Side chains at the interface of a minibinder and a bacterial nuclease

The starting design is a 64-residue minibinder that lays two helices against a putative pre-16S rRNA nuclease from bacteria. All structures and binding changes described here are computed predictions, not laboratory measurements.

Target sequence: MGHRGQDRGSGERSGRGGREPGGAASGGRPGPALGLDLGEARIGVAISDDARRVAVPLGTIRAGAPGDLRAVAELVAERGVTLVVVGHPVSMSGAAGEAARRAERFAEALRAVLDVPVVLRDERLSTAEAERALRRAGADARARRRSQDASSAAVILQAHLDATRGG

Starting binder: SIEEDLKRVVEIREDFREKLRKLLEEFGGDRDDPDFIKRHKKITEKYRKEFDEALIKYLKRKAQ

The two are predicted to dock like this:
Amino acid sequence: MGHRGQDRGSGERSGRGGREPGGAASGGRPGPALGLDLGEARIGVAISDDARRVAVPLGTIRAGAPGDLRAVAELVAERGVTLVVVGHPVSMSGAAGEAARRAERFAEALRAVLDVPVVLRDERLSTAEAERALRRAGADARARRRSQDASSAAVILQAHLDATRGG
Amino acid sequence: SIEEDLKRVVEIREDFREKLRKLLEEFGGDRDDPDFIKRHKKITEKYRKEFDEALIKYLKRKAQ
């Protein structure tokens, strides 16, 4: 069966029709995704493996233009990132407050300066999933609270990866 | 124009990506080499200055 691992499918991959290398050495992997959790002073950062199976915390960057946009673009270039996922902090009532609007503006600014997709991910579902995962993990949850911004970004990114694997 | 300002930002980003790719290739993937670290830092510092200048110009024009 084929070495490509993909069928002639009805679904189209995003980014199809882009430039293809002339060589045969492409691995066929989508490349790493970057997850961002916008805070007031800091942005939590997580990254996935090339196959987009597992998200891990990477660290934080300082919030505030132009430095935050520059830092994200730097990571995208350095790590070969092919997708950016920005947390969208809508309240449980569905109202979009200032934090949600800030995330929307940040995603728009990133789309202007990057050549990779930037998507918003509703944090309401990610937050509930994160709390269930932390409760299942037990004592490790308390140790991880000290790097909570990066861990929150990892939960957001992981939820997105899980939701899009079946697609 | 806004389009020209944005093109400059994108060009700086693309040049940075290419310079990093070439540097890593030159060192055979050895990111721990002291000369790699030194040259990587120099490339990144130049990128940060140029990108910030171009990005600020673009953002100011867009806000008008």

On the binder's first helix, Leu6 and Val9 cover the target's Ala112 and Val113, while Arg13 and Arg17 form salt bridges with target Asp115. Binder Phe16 and Leu20 rest against the target helix bearing Glu74, Ala77 and Glu78. The binder's second helix, from Tyr47 to Ile56, lies along target Glu74, Arg70, Leu69 and Pro66. Each trial alters the reference, meaning the best design so far, and is compared with it.

Trial 1. Binder Glu14 sits near the like charge of target Asp115. True or false: E14D weakens predicted binding?

Result: False. Predicted binding becomes far stronger, and E14D enters the reference. Asp14 is still a negative charge near Asp115, so the contacts do not explain the gain, though a shorter side chain may ease the repulsion.

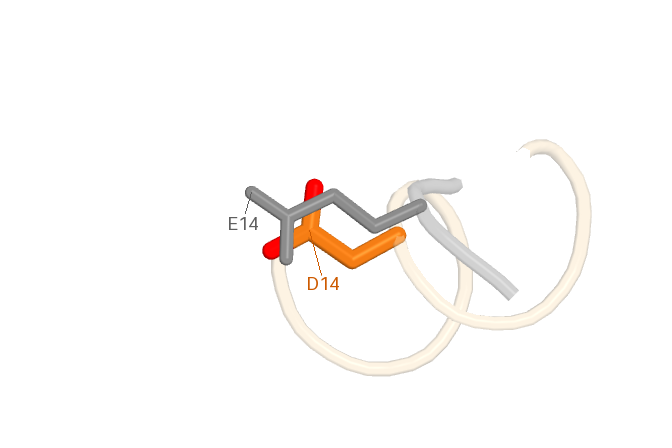
E14D, with the old side chain gray and the new one orange; target residues, blue in close-ups, are too distant to be drawn here. Each close-up shows one of several predicted models, with close polar atoms joined by dashes; the text follows the consensus of the predictions, so the two can differ.

Trial 2. Binder Asp52 lies against target Pro66 and forms a salt bridge with Arg70, while binder Tyr58 only grazes target Ala112. What happens to binding with D52P and Y58L together?

Result: Predicted binding is greatly impaired, and the variant has no reliable placement on the target. Proline removes the charge and tends to disrupt helices, making it the likelier cause, but the two effects are not separated.

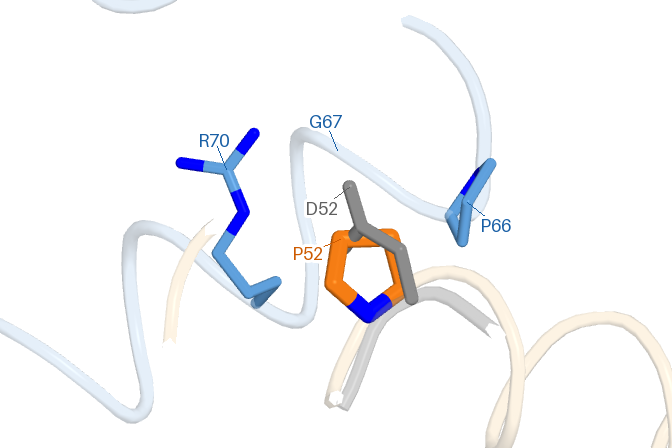
D52P, overlaid on the earlier design's pose, with target Pro66, Gly67 and Arg70.

Trial 3. Leu6, early in the binder's first helix, touches target Ala112. Does the L6M variant bind more tightly than the reference?

Result: No, modelled binding is weaker. Met6 reaches both Ala112 and Val113, but binder Leu59 loses contact with target Leu69. The longer, more flexible side chain may unsettle the neighboring hydrophobic packing.

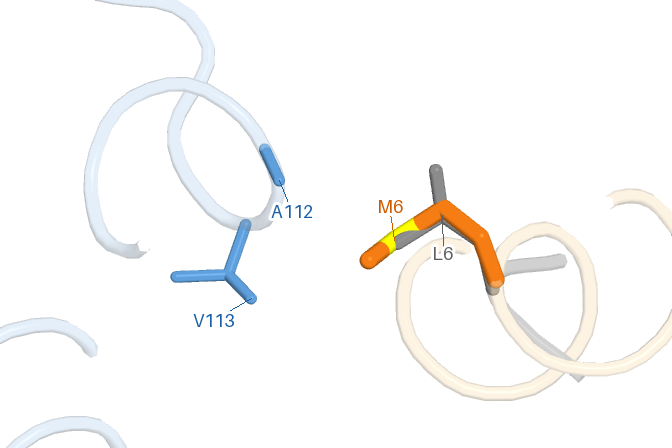
L6M beside target Ala112 and Val113.

Trial 4. The ring of binder Phe16 rests on target Glu74 and Ala77. True or false: F16I makes a weaker binder?

Result: True, and the predicted loss is large. Ile16 keeps no consistent target contact, and binder Leu20 and Tyr47 part from target Glu78 and Glu74, respectively. New contacts, from binder Arg31 to target Glu78 and Arg79 and from binder Tyr58 to target Ala112, do not compensate. Isoleucine probably cannot fill the space the ring occupies.

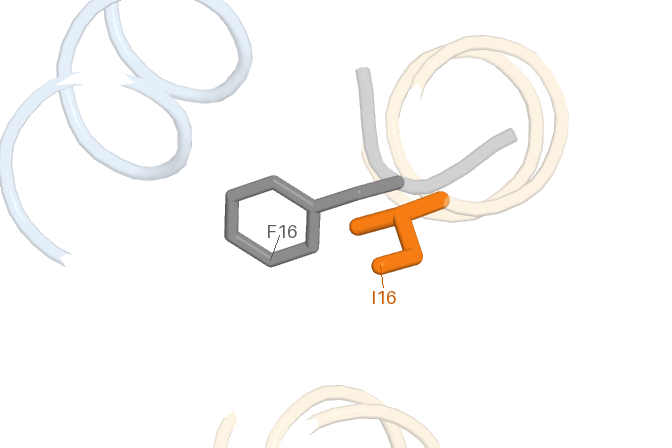
F16I, with the old binder overlaid on the new pose and no target residue near enough to draw.

Trial 5. Binder Arg17, on the first helix, pairs with target Asp115. How does R17V affect binding?

Result: Computed binding falls sharply, and no dependable arrangement of the complex emerges. Valine is short and uncharged, so the missing salt bridge is a likely cause.

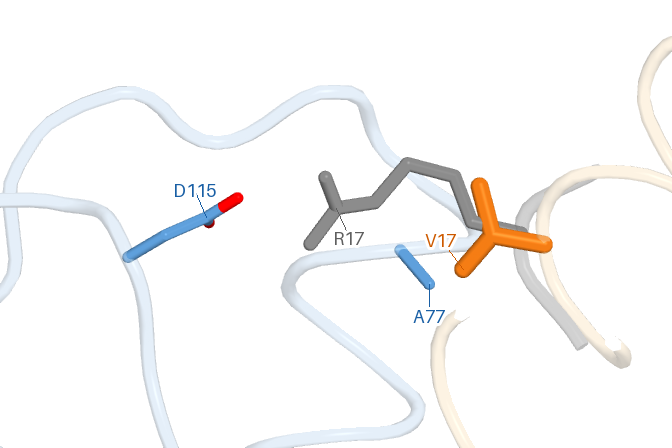
R17V, placed on the earlier design's pose, with target Ala77 and Asp115.

Trial 6. Binder Asp52, on the second helix, meets target Pro66 and the positive charge of Arg70. Does D52N tighten binding?

Result: No, binding is predicted to be far weaker, with the binder's position uncertain. Asparagine keeps roughly the shape of aspartate but is neutral, which suggests that the charge facing Arg70 is what matters.

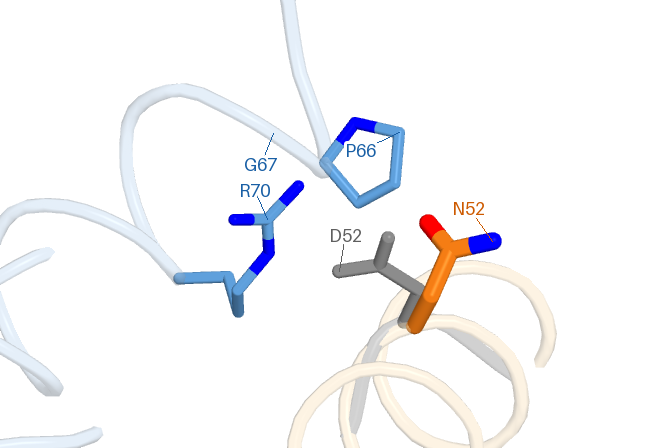
D52N, overlaid on the earlier design's pose, with target Pro66, Gly67 and Arg70.

Trial 7. Binder Arg13 hydrogen-bonds to the backbone of target Val113 and lies against Asp115 in a salt bridge. True or false: R13M weakens binding?

Result: True. Expected binding drops steeply, and the new contacts cannot be assigned. Methionine retains much of arginine's length, so the loss probably reflects the absent charged, hydrogen-bonding tip.

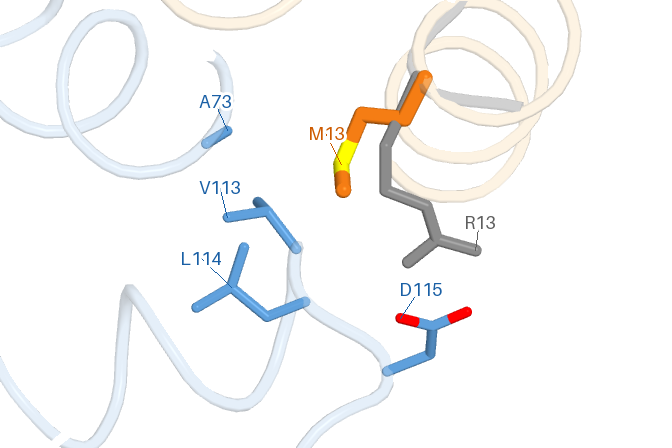
R13M, set on the earlier design's pose, with target Ala73, Val113, Leu114 and Asp115.

Trial 8. Binder Leu59, late in the second helix, touches target Leu69. What is the binding outcome of L59Y?

Result: Modelled binding is severely impaired, without a trustworthy bound structure. A bulky ring with a polar hydroxyl may fit poorly where the two leucines meet.

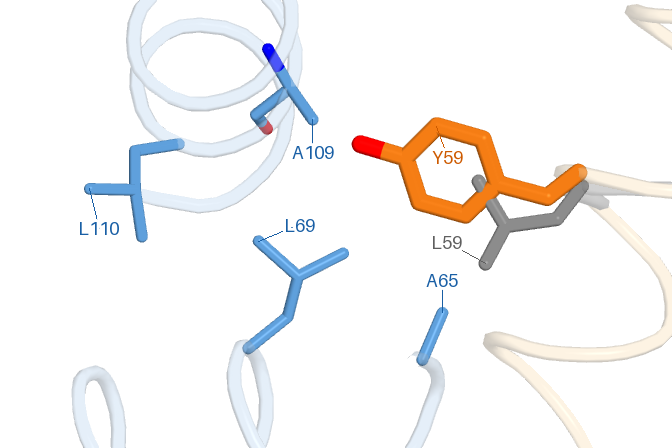
L59Y, placed on the earlier design's pose, with target Ala65, Leu69, Ala109 and Leu110.

Trial 9. Binder Arg17 offers a positive charge to target Asp115. Does the R17H variant hold the target more tightly than the reference does?

Result: No, predicted binding is much weaker, and the binder cannot be placed with confidence. Histidine is shorter and mostly neutral, so, like valine, it probably cannot sustain the salt bridge.

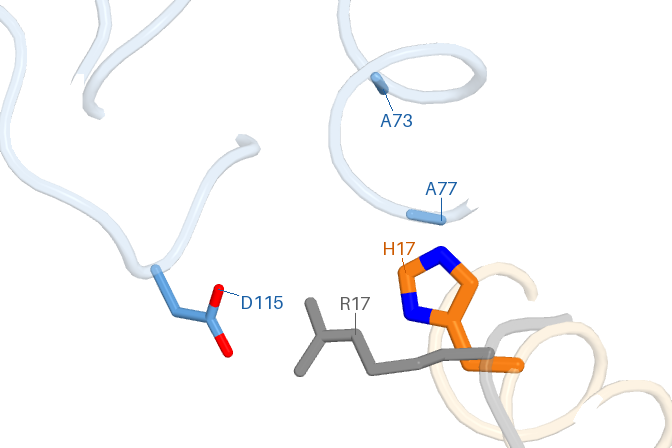
R17H, overlaid on the earlier design's pose, with target Ala73, Ala77 and Asp115.

Trial 10. Binder Tyr47, on the second helix, leans on target Arg70 and Glu74. True or false: Y47M makes a weaker binder?

Result: False. It is predicted to bind more strongly, and Y47M joins E14D in the reference. Met47 touches the same target residues, so the contacts leave the gain unexplained. A side chain without the hydroxyl may sit better against their hydrocarbon stems.

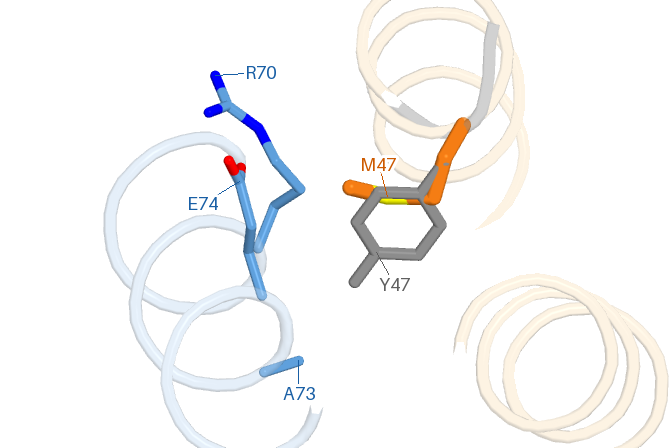
Y47M beside target Arg70, Ala73 and Glu74.

Trial 11. Binder Phe16 covers target Glu74 and Ala77, while binder Thr44, on the second helix, only skims target Glu74 and Glu78. How does binding respond to F16H with T44K?

Result: Computed binding is impaired. Lys44 gains a salt bridge with Glu78, but His16 hardly reaches Glu74 and Ala77. Elsewhere, binder Arg31 bonds to the Glu78 backbone, binder Tyr58 meets target Ala112, and binder Arg13 leaves target Leu114. Poorer packing by the smaller, polar ring may outweigh the new charge pair, though neither substitution is tested alone.

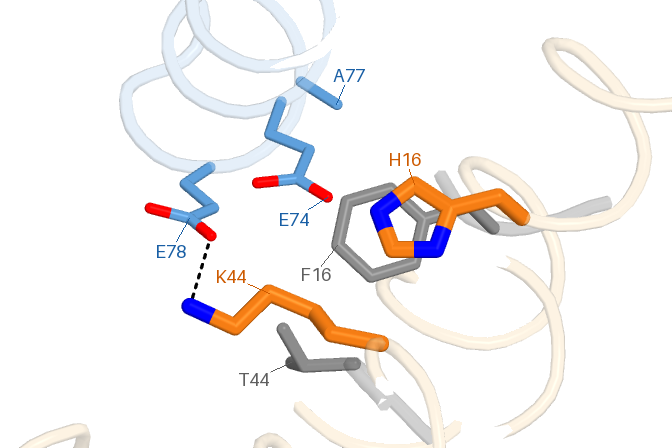
F16H and T44K with target Glu74, Ala77 and Glu78.

Trial 12. Binder His40, on the second helix, hydrogen-bonds to target Glu78. Does H40R give tighter binding?

Result: No, expected binding is weaker, even though Arg40 lies against Glu78 and forms a salt bridge with it. Binder Arg31 and Thr44 gain hydrogen bonds to Glu78, and Thr44 reaches target Glu74, but binder Met47 loses target Arg70. Making room for arginine may cost more in packing than its charge repays.

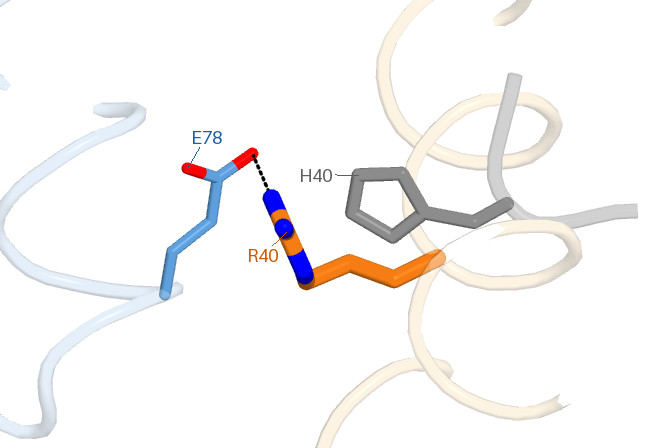
H40R beside target Glu78.

Trial 13. Binder Phe51, on the second helix, lies across target Arg70 and Ala73. True or false: F51T weakens binding?

Result: True, by a wide predicted margin, and the bound arrangement is unresolved. Small, polar threonine probably leaves a gap where the ring covers the target helix.

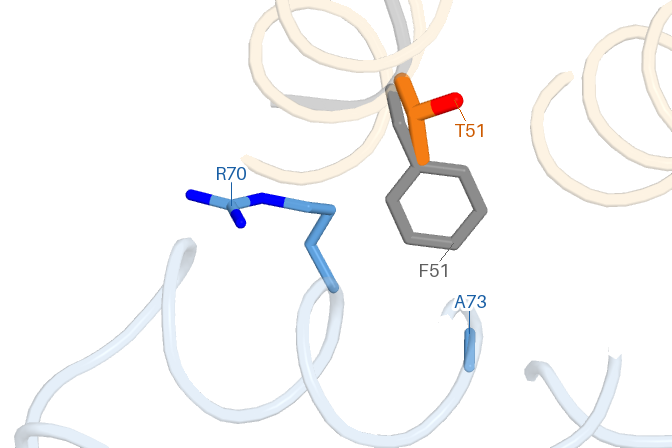
F51T, set on the earlier design's pose, with target Arg70 and Ala73.

Trial 14. Binder Leu59 makes a hydrophobic contact with target Leu69. What does L59G do to binding?

Result: Modelled binding is greatly impaired, with no reliable fit to inspect. Glycine removes the side chain and may loosen the helix. Together with L59Y, this suggests that the position suits a medium-sized hydrophobic residue.

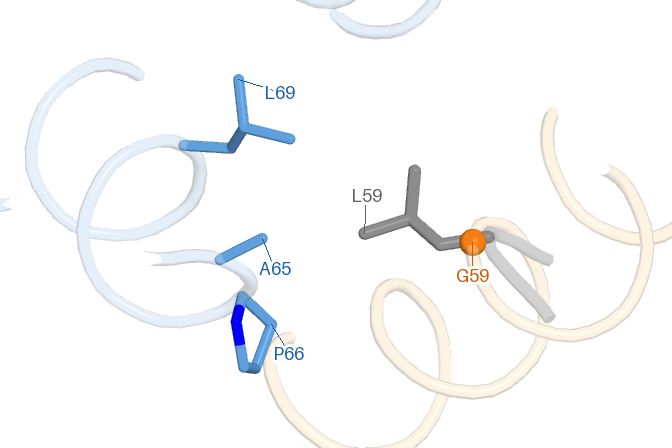
L59G, placed on the earlier design's pose, with target Ala65, Pro66 and Leu69.

Trial 15. Arg31, in the loop between the binder's helices, only brushes target Glu78. Does the R31V variant bind more tightly?

Result: No, computed binding is far weaker, and the binder's placement is in doubt. So slight a contact does not explain so large a loss. Arginine may attract Glu78 from a distance, or branched valine may distort the loop.

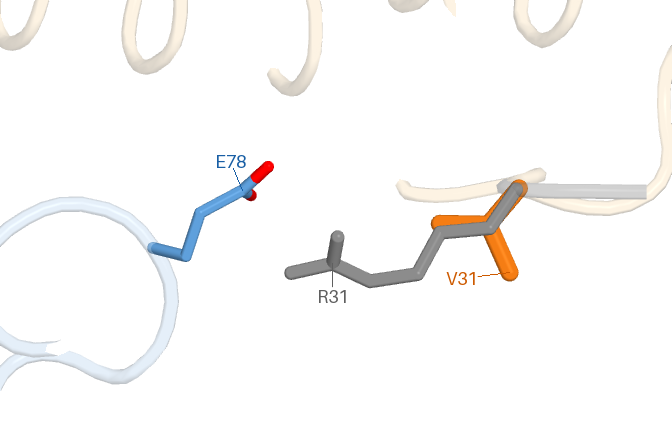
R31V, overlaid on the earlier design's pose, with target Glu78.

Trial 16. Binder Arg48 pairs with target Glu74 while touching the like-charged Arg70, and binder Asp52 pairs with that arginine while touching target Pro66. True or false: R48Y with D52L makes a weaker binder?

Result: True. Predicted binding is much weaker, and no credible complex emerges. Neither new residue can form a salt bridge. Given D52N, losing the aspartate could suffice, so the effect of R48Y remains unknown.

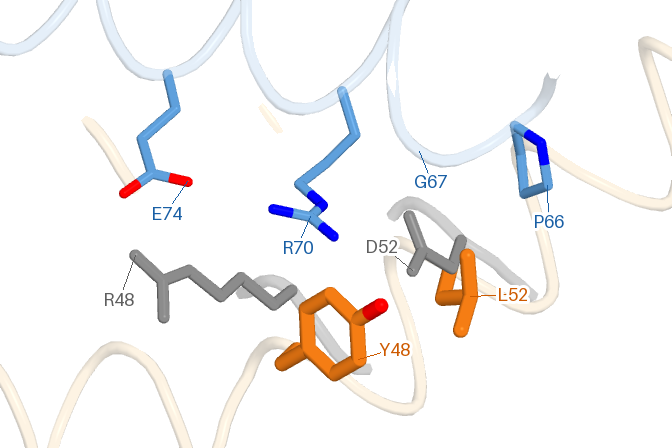
R48Y and D52L, set on the earlier design's pose, with target Pro66, Gly67, Arg70 and Glu74.

Trial 17. Binder Arg17 pairs with target Asp115, and binder Met47 rests on target Arg70 and Glu74. What is the binding outcome of R17K with M47F?

Result: Predicted binding improves, and both substitutions enter the reference. Lys17 keeps the salt bridge and also touches target Ala77, while Phe47 retains methionine's partners. Binder Arg31 gains a salt bridge with target Glu78 as binder Arg13 loses its own with Asp115. Lysine preserves the charge and phenylalanine offers a ring without a hydroxyl; either may help, but neither can be credited alone.

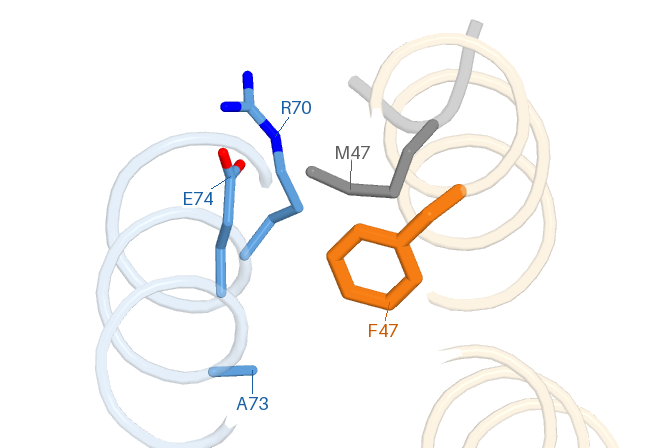
M47F beside target Arg70, Ala73 and Glu74.

The best design overall carries E14D, R17K and Y47F relative to the start, and its predicted binding is far stronger.

Final binder: SIEEDLKRVVEIRDDFKEKLRKLLEEFGGDRDDPDFIKRHKKITEKFRKEFDEALIKYLKRKAQ

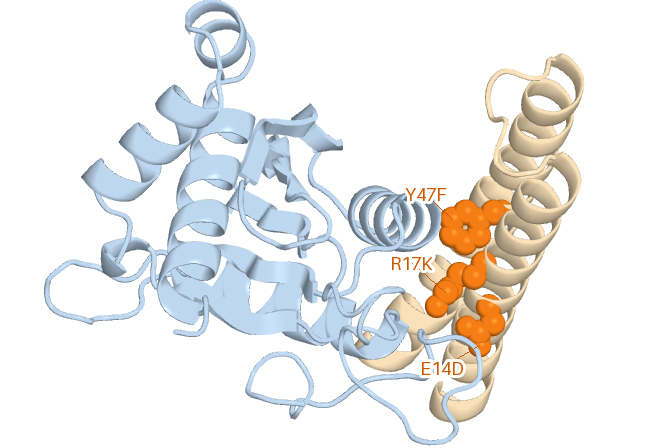
The whole final complex, with the target pale blue, the binder pale orange and side chains that differ from the start as orange spheres.

What does this target want from a binder? The predictions favor hydrophobic packing bordered by matching charges. On the binder, that means phenylalanine at 16 and 51 against the target helix, and methionine or phenylalanine rather than tyrosine at 47. Leucine is preferred at 6 and 59, although Leu59 is not among the final design's direct contacts. Binder Val9, Leu20, Leu55 and Ile56 complete the packing but are never varied.

Among the polar positions, the predictions favor binder Asp52 opposite target Arg70, lysine or arginine at 17 opposite target Asp115, and binder Arg13 bonding to the backbone of target Val113 and Leu114. They also favor binder Arg31 and His40 near target Glu78, and aspartate over glutamate at binder position 14. They argue against neutralizing the charges at binder positions 13, 17, 31 and 52, shrinking the rings at 16 and 51, or putting proline or glycine in the second helix. An added salt bridge is no assurance of stronger predicted binding when packing is lost elsewhere.